The target was a DUF4279 domain-containing protein from Betaproteobacteria.

Target sequence: MKQRAISESTANTTQLVFCSEDVNPDDVTRLLDLTPTQSVKVSDSAEYENGHRYISHLGIWKLELLNANVDHTIEEQIDQWIDLLSPRSEALSHLKGLGYRPYLDCKAASGSLSLCIEPELLVRLGELNISLSVWLYE

Starting nanobody, numbered sequentially along the chain: QVQLQESGGGLVQAGGSLRLSCAASGTDISKHRMGWYRQAPGKEREFVATISISGYTKYADSVKGRFTISRDNAKNTVYLQMNSLKPEDTAVYYCAVIDAQTNRPVYWGQGTQVTVSS

Modelled complex:
Amino acid sequence: MKQRAISESTANTTQLVFCSEDVNPDDVTRLLDLTPTQSVKVSDSAEYENGHRYISHLGIWKLELLNANVDHTIEEQIDQWIDLLSPRSEALSHLKGLGYRPYLDCKAASGSLSLCIEPELLVRLGELNISLSVWLYE
Amino acid sequence: QVQLQESGGGLVQAGGSLRLSCAASGTDISKHRMGWYRQAPGKEREFVATISISGYTKYADSVKGRFTISRDNAKNTVYLQMNSLKPEDTAVYYCAVIDAQTNRPVYWGQGTQVTVSS
């Protein structure tokens, strides 16, 4: 049982995710002109974090932000995503037309008690058709 | 070619205020994350403040509450309002365009000197 890694996290993380049986991750890479941190095609052999292998029934495209030099709250990371994705709004609109539905997968550091997101950021995510998935841990 | 020109630096007494300006050409700042950095003699260039496209701001702890970054997109200009200045704020101040994916500066201005006397 490996629950330790989640409970030991001291950093907020966010990633942009496209994941469905219809997603071809190569289309996402090409249209967004962004290299993903994880890319899995339907019927690829893939691996869970625990090392077990499986044949994927989903196309997966995930991109995690580089965090090397900046201390980030979830809100600050969402703002950074908006800065990165706003110039790509036409590509995101095209992906929406293909039925691709992206979300930001946001995982708060252990011990986070609340999250406050400014209204302007929520409007911008809505305009880009990006959902939020937020995980708060004690 | 992107050009950033800082102005507004100078000599000021401790406790005083200055407003730095960064006029940009060759790029539209409304489409970029912008920042201010500074470098004191013999030290590494350090982060001071950023402003995102959405207007979200972040500050180094040493300047929080005293400095305010802002932008005027119509004038293609970024500002740094510096209040309650201290001698340790003495440095060359640089404006920068910041890459959104790496959150690192990719274009720099020439810098403007700020000197705070006691």
């Amino acid at each position: 049982m490996k629950q330790r890694a989640i409970s030991e996290s001291t950093a907020n993380t966010t990633q942009l995710v496209f994941c469905s049986e219809d997603v071809n991750p190569d289309d996402v890479t090409r249209l967004l002109d962004l290299t993903p941190t994880q890319s899995v095609k339907v019927s690829d052999s893939a691996e869970y974090e625990n090392g077990h292998r499986y044949i994927s029934h989903l196309g997966i495209w995930k991109l995690e932000l580089l965090n090397a030099n900046v201390d980030h709250t979830i809100e600050e990371q969402i703002d950074q995503w908006i800065d990165l994705l706003s110039p790509r709004s036409e590509a995101l609109s095209h992906l929406k037309g293909l039925g691709y539905r992206p979300y930001l997968d946001c995982k708060a550091a252990s011990g986070s008690l609340s999250l406050c997101i400014e209204p302007e950021l929520l409007v911008r995510l809505g305009e880009l058709n990006i959902s939020l998935s937020v995980w708060l841990y004690e | 070619q992107v050009q950033l020109q800082e102005s507004g630096g100078g000599l000021v007494q401790a406790g005083g205020s200055l407003r730095l300006s960064c006029a940009a050409s060759g790029t539209d700042i409304s489409k970029h994350r912008m920042g201010w950095y500074r470098q004191a003699p013999g030290k590494e260039r350090e982060f001071v403040a950023t402003i995102s496209i959405s207007g979200y701001t972040k500050y180094a702890d040493s300047v929080k509450g005293r400095f305010t970054i802002s932008r005027d997109n119509a004038k293609n200009t970024v500002y740094l309002q510096m209040n309650s200045l201290k001698p340790e704020d003495t440095a060359v101040y640089y404006c920068a365009v910041i890459d959104a994916q790496t959150n690192r500066p990719v274009y720099w201005g020439q810098g403007t000197q700020v000197t705070v006397s006691s």

All structures and changes in binding described here were predicted computationally, and none was confirmed by measurement.

## Step 1: Arg33Asn

Introducing Arg33Asn into the starting design gave a large decline in predicted binding. In the parent, the best design so far, Arg33 of the binder's CDR1 formed salt bridges with Asp79 and Asp83 on a target helix and lay against the target's Gln80 and Asp83. With asparagine there, the binder could not be placed reliably on the target. Asparagine is short and neutral, so it probably offered neither the reach nor the charge to engage these aspartates. Arg33 was retained.

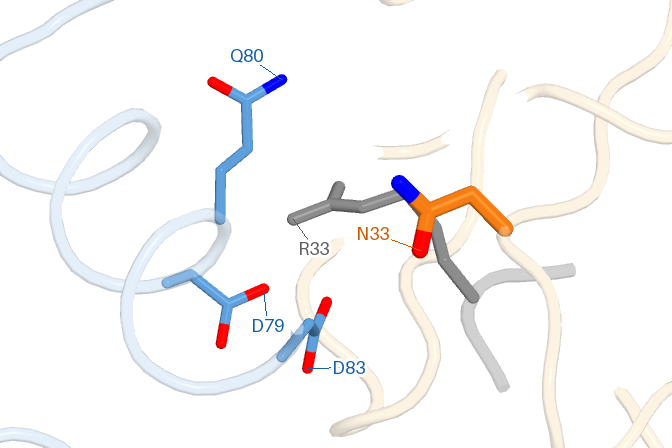
Arg33Asn near target Asp79, Gln80 and Asp83, with the old side chain in gray, the new one in orange and the target's residues in blue. Dashes in these pictures mark polar contacts in a single prediction; a bond that most other predictions lack is treated as absent in the text.

## Step 2: Arg104Thr

With Arg104Thr installed, the design was predicted to be about equivalent to the parent. Arg104, in CDR3, had only grazed the target's Ala68, and threonine made no consistent contact. Unlike Arg33, this arginine had no acidic partner on the target, which may explain why its charge was dispensable. The substitution was not carried forward.

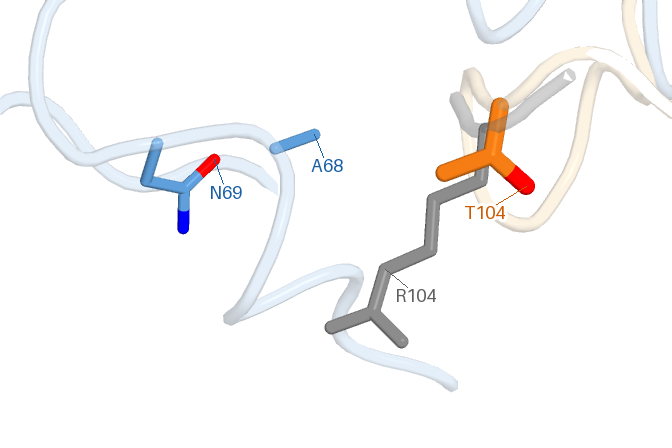
Arg104Thr, shown with target Ala68 and Asn69.

## Step 3: Arg33Lys

For Arg33Lys, the predicted call was essentially no effect on binding. Lysine still rested against the target's Asp83, but arginine's salt bridges were gone and the binder shifted. The binder's Tyr56 left target Glu76 and gained contact with target Leu121. Its Lys58 lost a salt bridge to Glu76, and its Ala100 lost a backbone hydrogen bond to target Gln80.

These losses did not readily explain an unchanged outcome. Set beside asparagine, lysine suggested that a positive charge near the aspartates mattered more than the exact pairing. The parent kept arginine.

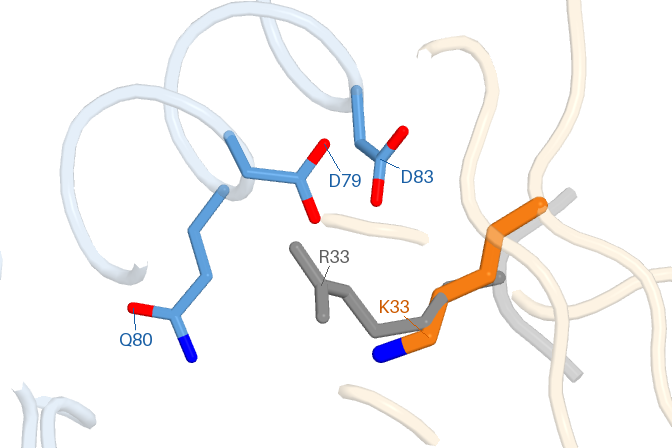
Arg33Lys, shown with target Asp79, Gln80 and Asp83.

## Step 4: Arg33Leu and Arg104Glu

Together, Arg33Leu and Arg104Glu made predicted binding much weaker, and no dependable arrangement of the complex emerged. Leucine could not replace Arg33's salt bridges with target Asp79 and Asp83. Glutamate reversed the charge at binder position 104, which had only skimmed target Ala68.

The earlier steps made position 33 the likelier cause, although adding a negative charge near an acidic target surface could also have hurt. Neither substitution was tested alone, and neither was kept.

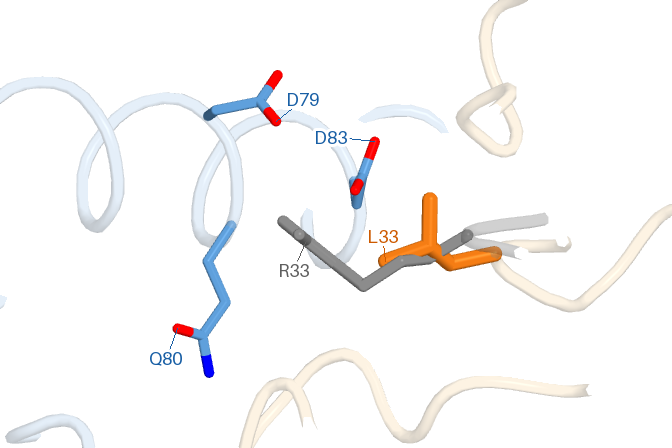
Arg33Leu, shown with target Asp79, Gln80 and Asp83.

## Step 5: Ser52Gly

With Ser52Gly in place, the design was predicted to outbind the parent. Ser52, in CDR2, had hydrogen-bonded to target Asp79, whereas glycine only brushed Asp79 and Asp83. The gains lay elsewhere in the loop: the binder's Ile53 now met target Ser86 and Pro87, and its Tyr56 reached target Glu118. Binder Arg33 lost its contact with target Gln80.

Glycine has no side chain and allows unusual backbone angles, so it may have let CDR2 settle more broadly against the target. That fit was apparently worth more than the hydrogen bond it cost. This variant became the parent.

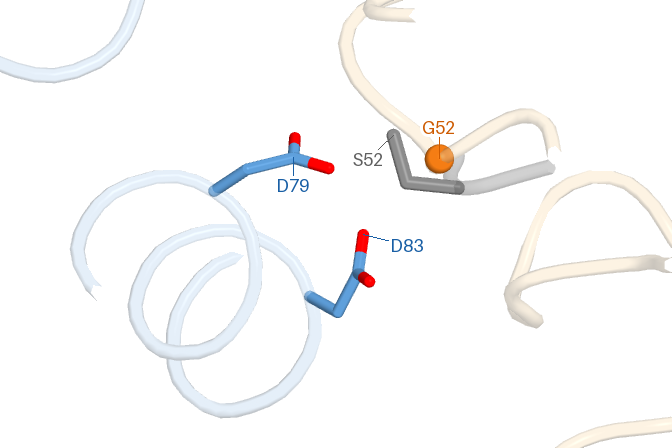
Ser52Gly, shown with target Asp79 and Asp83.

## Step 6: Gly52Lys

Introducing Gly52Lys brought a steep fall in predicted binding. Gly52 had sat at the edge of contact with target Asp79 and Asp83, so lysine might have seemed a natural partner for them, yet the variant had no well-defined binding mode. The likely explanation was lack of room: a favorable charge is of little use if the side chain carrying it pushes the loop away. Gly52 stayed.

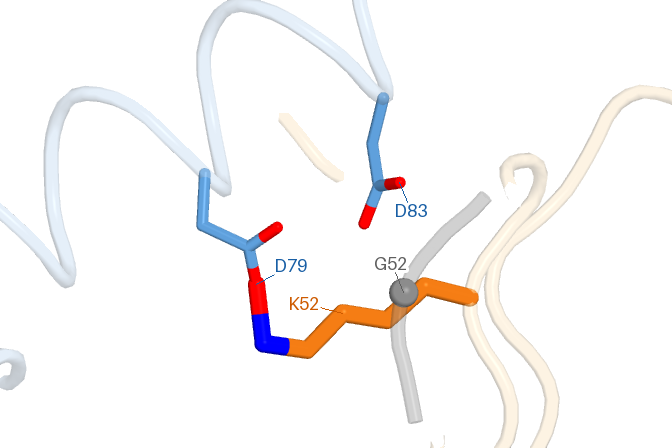
Gly52Lys, shown with target Asp79 and Asp83.

## Step 7: Tyr56Asp

With Tyr56Asp installed, the design was predicted to be a far inferior binder. In the parent, Tyr56 of CDR2 hydrogen-bonded to target Glu75 and lay against Glu75, Glu76, Asp79, Glu118 and Leu121. The aspartate variant could not be positioned with any certainty.

The substitution removed a broad, largely nonpolar side chain and put a negative charge among the target's carboxylates. Both lost packing and repulsion plausibly contributed, and the substitution was dropped.

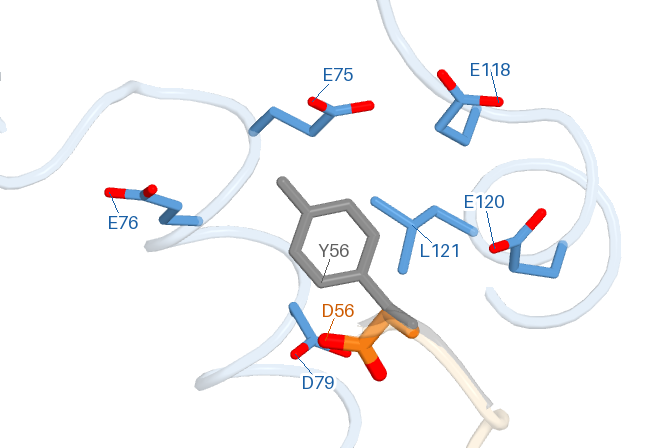
Tyr56Asp, with the variant laid onto the parent's pose beside target Glu75, Glu76, Asp79, Glu118, Glu120 and Leu121.

## Step 8: Ala100Lys

The prediction for Ala100Lys was sharply reduced binding. Ala100, in CDR3, had made a backbone hydrogen bond to target Gln80 while nestling against Asp83 and Leu84. With lysine, no convincing complex was obtained.

A backbone hydrogen bond requires the main chain to come close to the target, and a long side chain may have prevented that approach. As at binder position 52, a nearby aspartate was not enough to make lysine suitable. Alanine was retained.

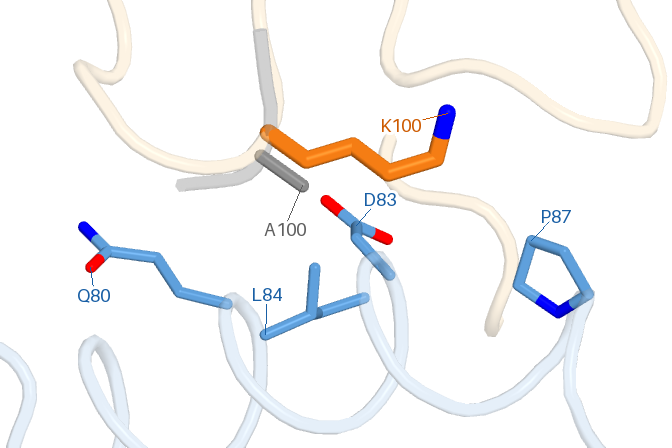
Ala100Lys, shown with target Gln80, Asp83, Leu84 and Pro87.

## Step 9: Gln101Ser

Gln101Ser made predicted binding no different to speak of. Gln101, in CDR3, had leaned on target Leu84, while the shorter serine made only glancing contact with Gln80 and Leu84. Elsewhere, the binder's Ser54 gained contact with target Arg124. Either the glutamine side chain contributed little, or the new contact offset its loss. The parent was unchanged.

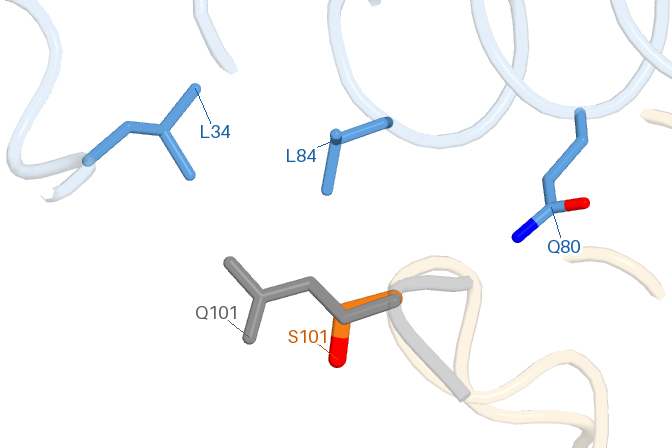
Gln101Ser, shown with target Leu34, Gln80 and Leu84.

## Step 10: Lys31Glu

With Lys31Glu in place, the design appeared to match the parent in predicted binding. Both side chains at this CDR1 position lay just within reach of Pro87, in a target loop. Tolerance of a full charge reversal suggested a peripheral position, where charge mattered much less than at nearby binder position 33. Lys31 remained.

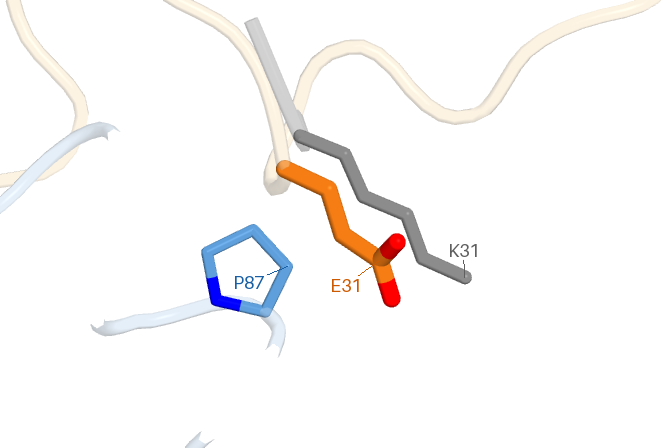
Lys31Glu, shown with target Pro87.

## Step 11: Ser54Ala and Asn103Leu

Introducing Ser54Ala and Asn103Leu together gave an improvement in predicted binding. In CDR2, Ser54 had hydrogen-bonded to target Asp79, and alanine instead sat against the target's helical residues Ile82 and Arg124. In CDR3, leucine lay against target Gln80, as asparagine had.

Both substitutions replaced a polar side chain with a nonpolar one. Such groups cost less to remove from water, and can pack against the carbon portions of even arginine and glutamine. That may have explained the gain, but neither substitution could be credited separately. Both entered the new parent.

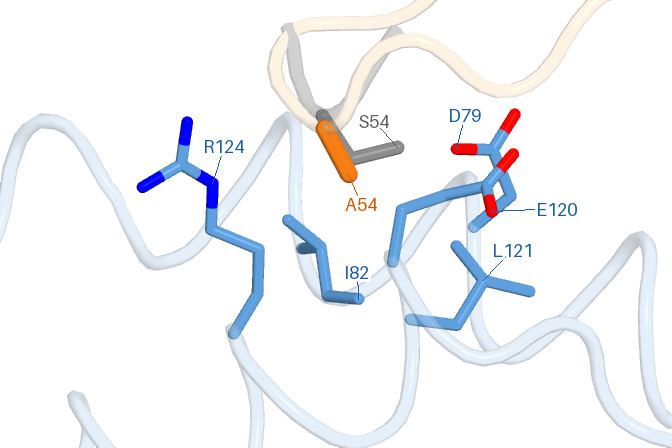
Ser54Ala, shown with target Asp79, Ile82, Glu120, Leu121 and Arg124.

## Step 12: Tyr56Ile

With Tyr56Ile installed, the design was predicted to be a superior binder. Isoleucine gave up tyrosine's hydrogen bond to target Glu75 and its packing against Glu75 and Glu76, but kept contact with Asp79, Glu118 and Leu121. The binder's Ala54 also lost touch with target Ile82.

The contacts alone did not account for the gain. A compact hydrophobic side chain may simply have fitted better beside target Leu121. Together with the aspartate result, this suggested that position 56 benefited from nonpolar surface but did not need a ring or hydroxyl. Ile56 was carried forward.

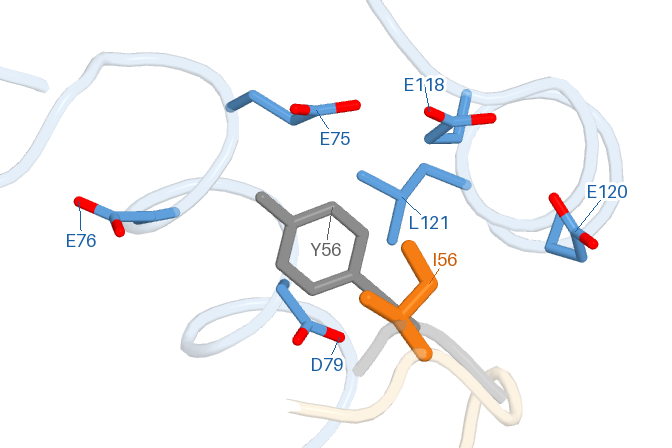
Tyr56Ile, shown with target Glu75, Glu76, Asp79, Glu118, Glu120 and Leu121.

## Step 13: Gly52Glu and Ile56Leu

For Gly52Glu with Ile56Leu, the predicted call was a severe loss of binding, and the binder's placement became uncertain. Gly52 had made only marginal contact with target Asp83, while Ile56 had rested on target Asp79, Glu118 and Leu121.

Glutamate added both bulk and a like charge beside Asp83, at a position that had already rejected lysine. It was the stronger suspect, although leucine's different branching could not be ruled out. Neither substitution was kept.

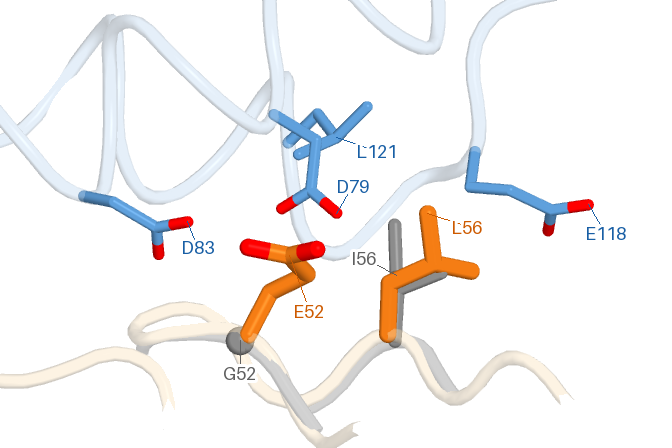
Ile56Leu and Gly52Glu, with the variant laid onto the parent's pose beside target Asp79, Asp83, Glu118 and Leu121.

## Step 14: Gly52Val and Ala54Glu

Gly52Val and Ala54Glu together made predicted binding far weaker, leaving no trustworthy model of the complex. In the parent, Gly52 lay close to target Asp83, and Ala54 now sat against target Glu120.

Valine could have crowded the loop, and glutamate could have been repelled by Glu120; the pair did not separate these effects. Still, every variant with something larger than serine at binder position 52 had fared badly, whatever its charge, which was consistent with a tight space. The parent stood.

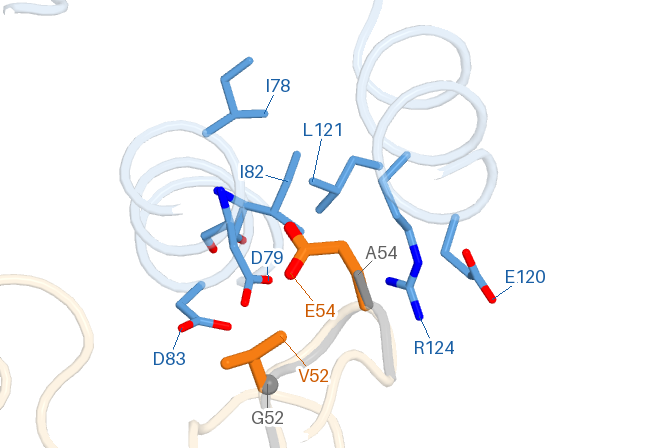
Ala54Glu and Gly52Val, with the variant laid onto the parent's pose beside target Ile78, Asp79, Ile82, Asp83, Glu120, Leu121 and Arg124.

## Step 15: Arg33Met

With Arg33Met in place, the design was predicted to underperform the parent by a wide margin. Arg33 had still formed salt bridges with target Asp79 and Asp83, and the methionine variant found no settled position on the target.

Methionine is long and flexible like lysine, but uncharged. Since lysine had been tolerated in the starting design, the comparison pointed to positive charge, beyond length alone, as the requirement here. Arg33 was kept.

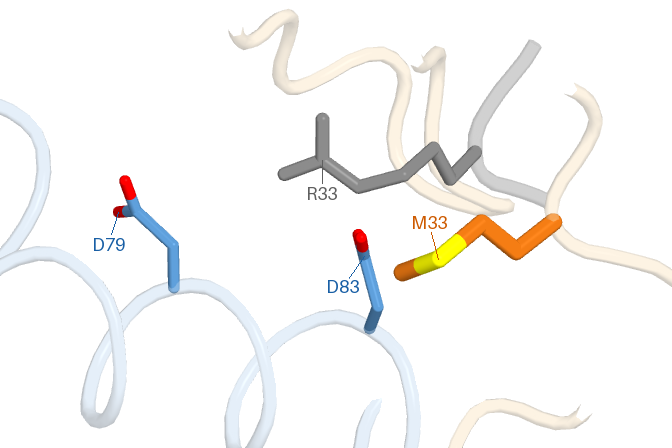
Arg33Met, shown with target Asp79 and Asp83.

## Step 16: Lys58His and Leu103Ser

Introducing Lys58His and Leu103Ser gave a decline in predicted binding. Lys58, at the end of CDR2, had formed a salt bridge with target Glu76, which the shorter, mostly neutral histidine hardly reached. At binder position 103, serine exchanged leucine's packing against target Gln80 for a hydrogen bond to it.

The new hydrogen bond apparently did not make up for what was lost, though the decline could not be assigned to either substitution alone. Neither was adopted.

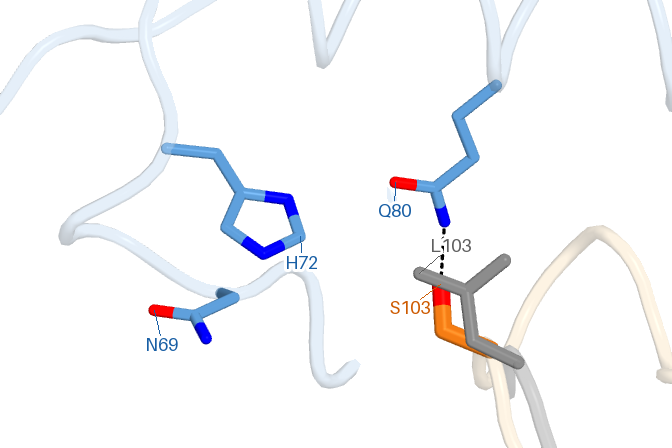
Leu103Ser, shown with target Asn69, His72 and Gln80.

## What the predictions favored

The best design was the one from step 12, carrying Ser52Gly, Ser54Ala, Tyr56Ile and Asn103Leu. It was predicted to bind far better than the starting nanobody, with a confidently modelled interface.

Final sequence: QVQLQESGGGLVQAGGSLRLSCAASGTDISKHRMGWYRQAPGKEREFVATIGIAGITKYADSVKGRFTISRDNAKNTVYLQMNSLKPEDTAVYYCAVIDAQTLRPVYWGQGTQVTVSS

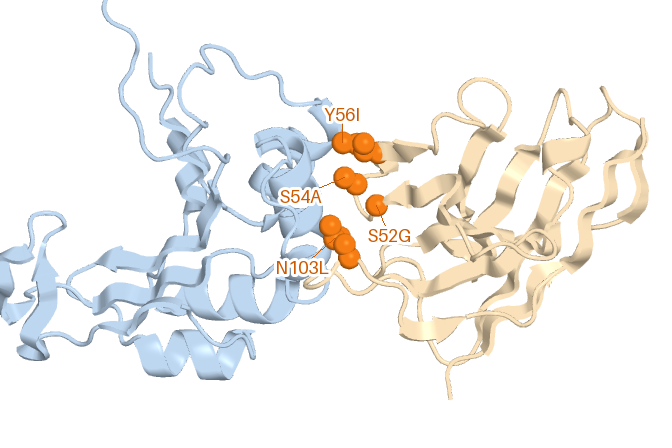
The whole final complex, with the target in pale blue, the binder in pale orange and the side chains that differ from the start as orange spheres.

The modelled site centered on the acidic face of a target helix. The predictions favored a positive side chain at binder position 33, where arginine bridged target Asp79 and Asp83. They also supported keeping the binder's Lys58 opposite target Glu76, though it was never replaced alone.

Around these charges, the predictions favored a close fit, with glycine at binder position 52 and a small side chain such as alanine at 100. In the final model, the backbone of binder Ile53 hydrogen-bonded to target Asp83 and Arg124, and those of binder Ala100 and Gln101 to target Gln80. Nonpolar side chains were favored alongside: Ile56 against target Asp79, Glu118 and Leu121 and, as a pair, Ala54 by target Glu120 and Leu103 on target Gln80. Binder positions 31, 101 and 104 tolerated the single substitutions tried.

The predictions argued against a neutral residue at binder position 33, bulk at 52 or 100, and acidic side chains in CDR2 facing the target's carboxylates. They favored a snug fit even at the cost of side-chain hydrogen bonds.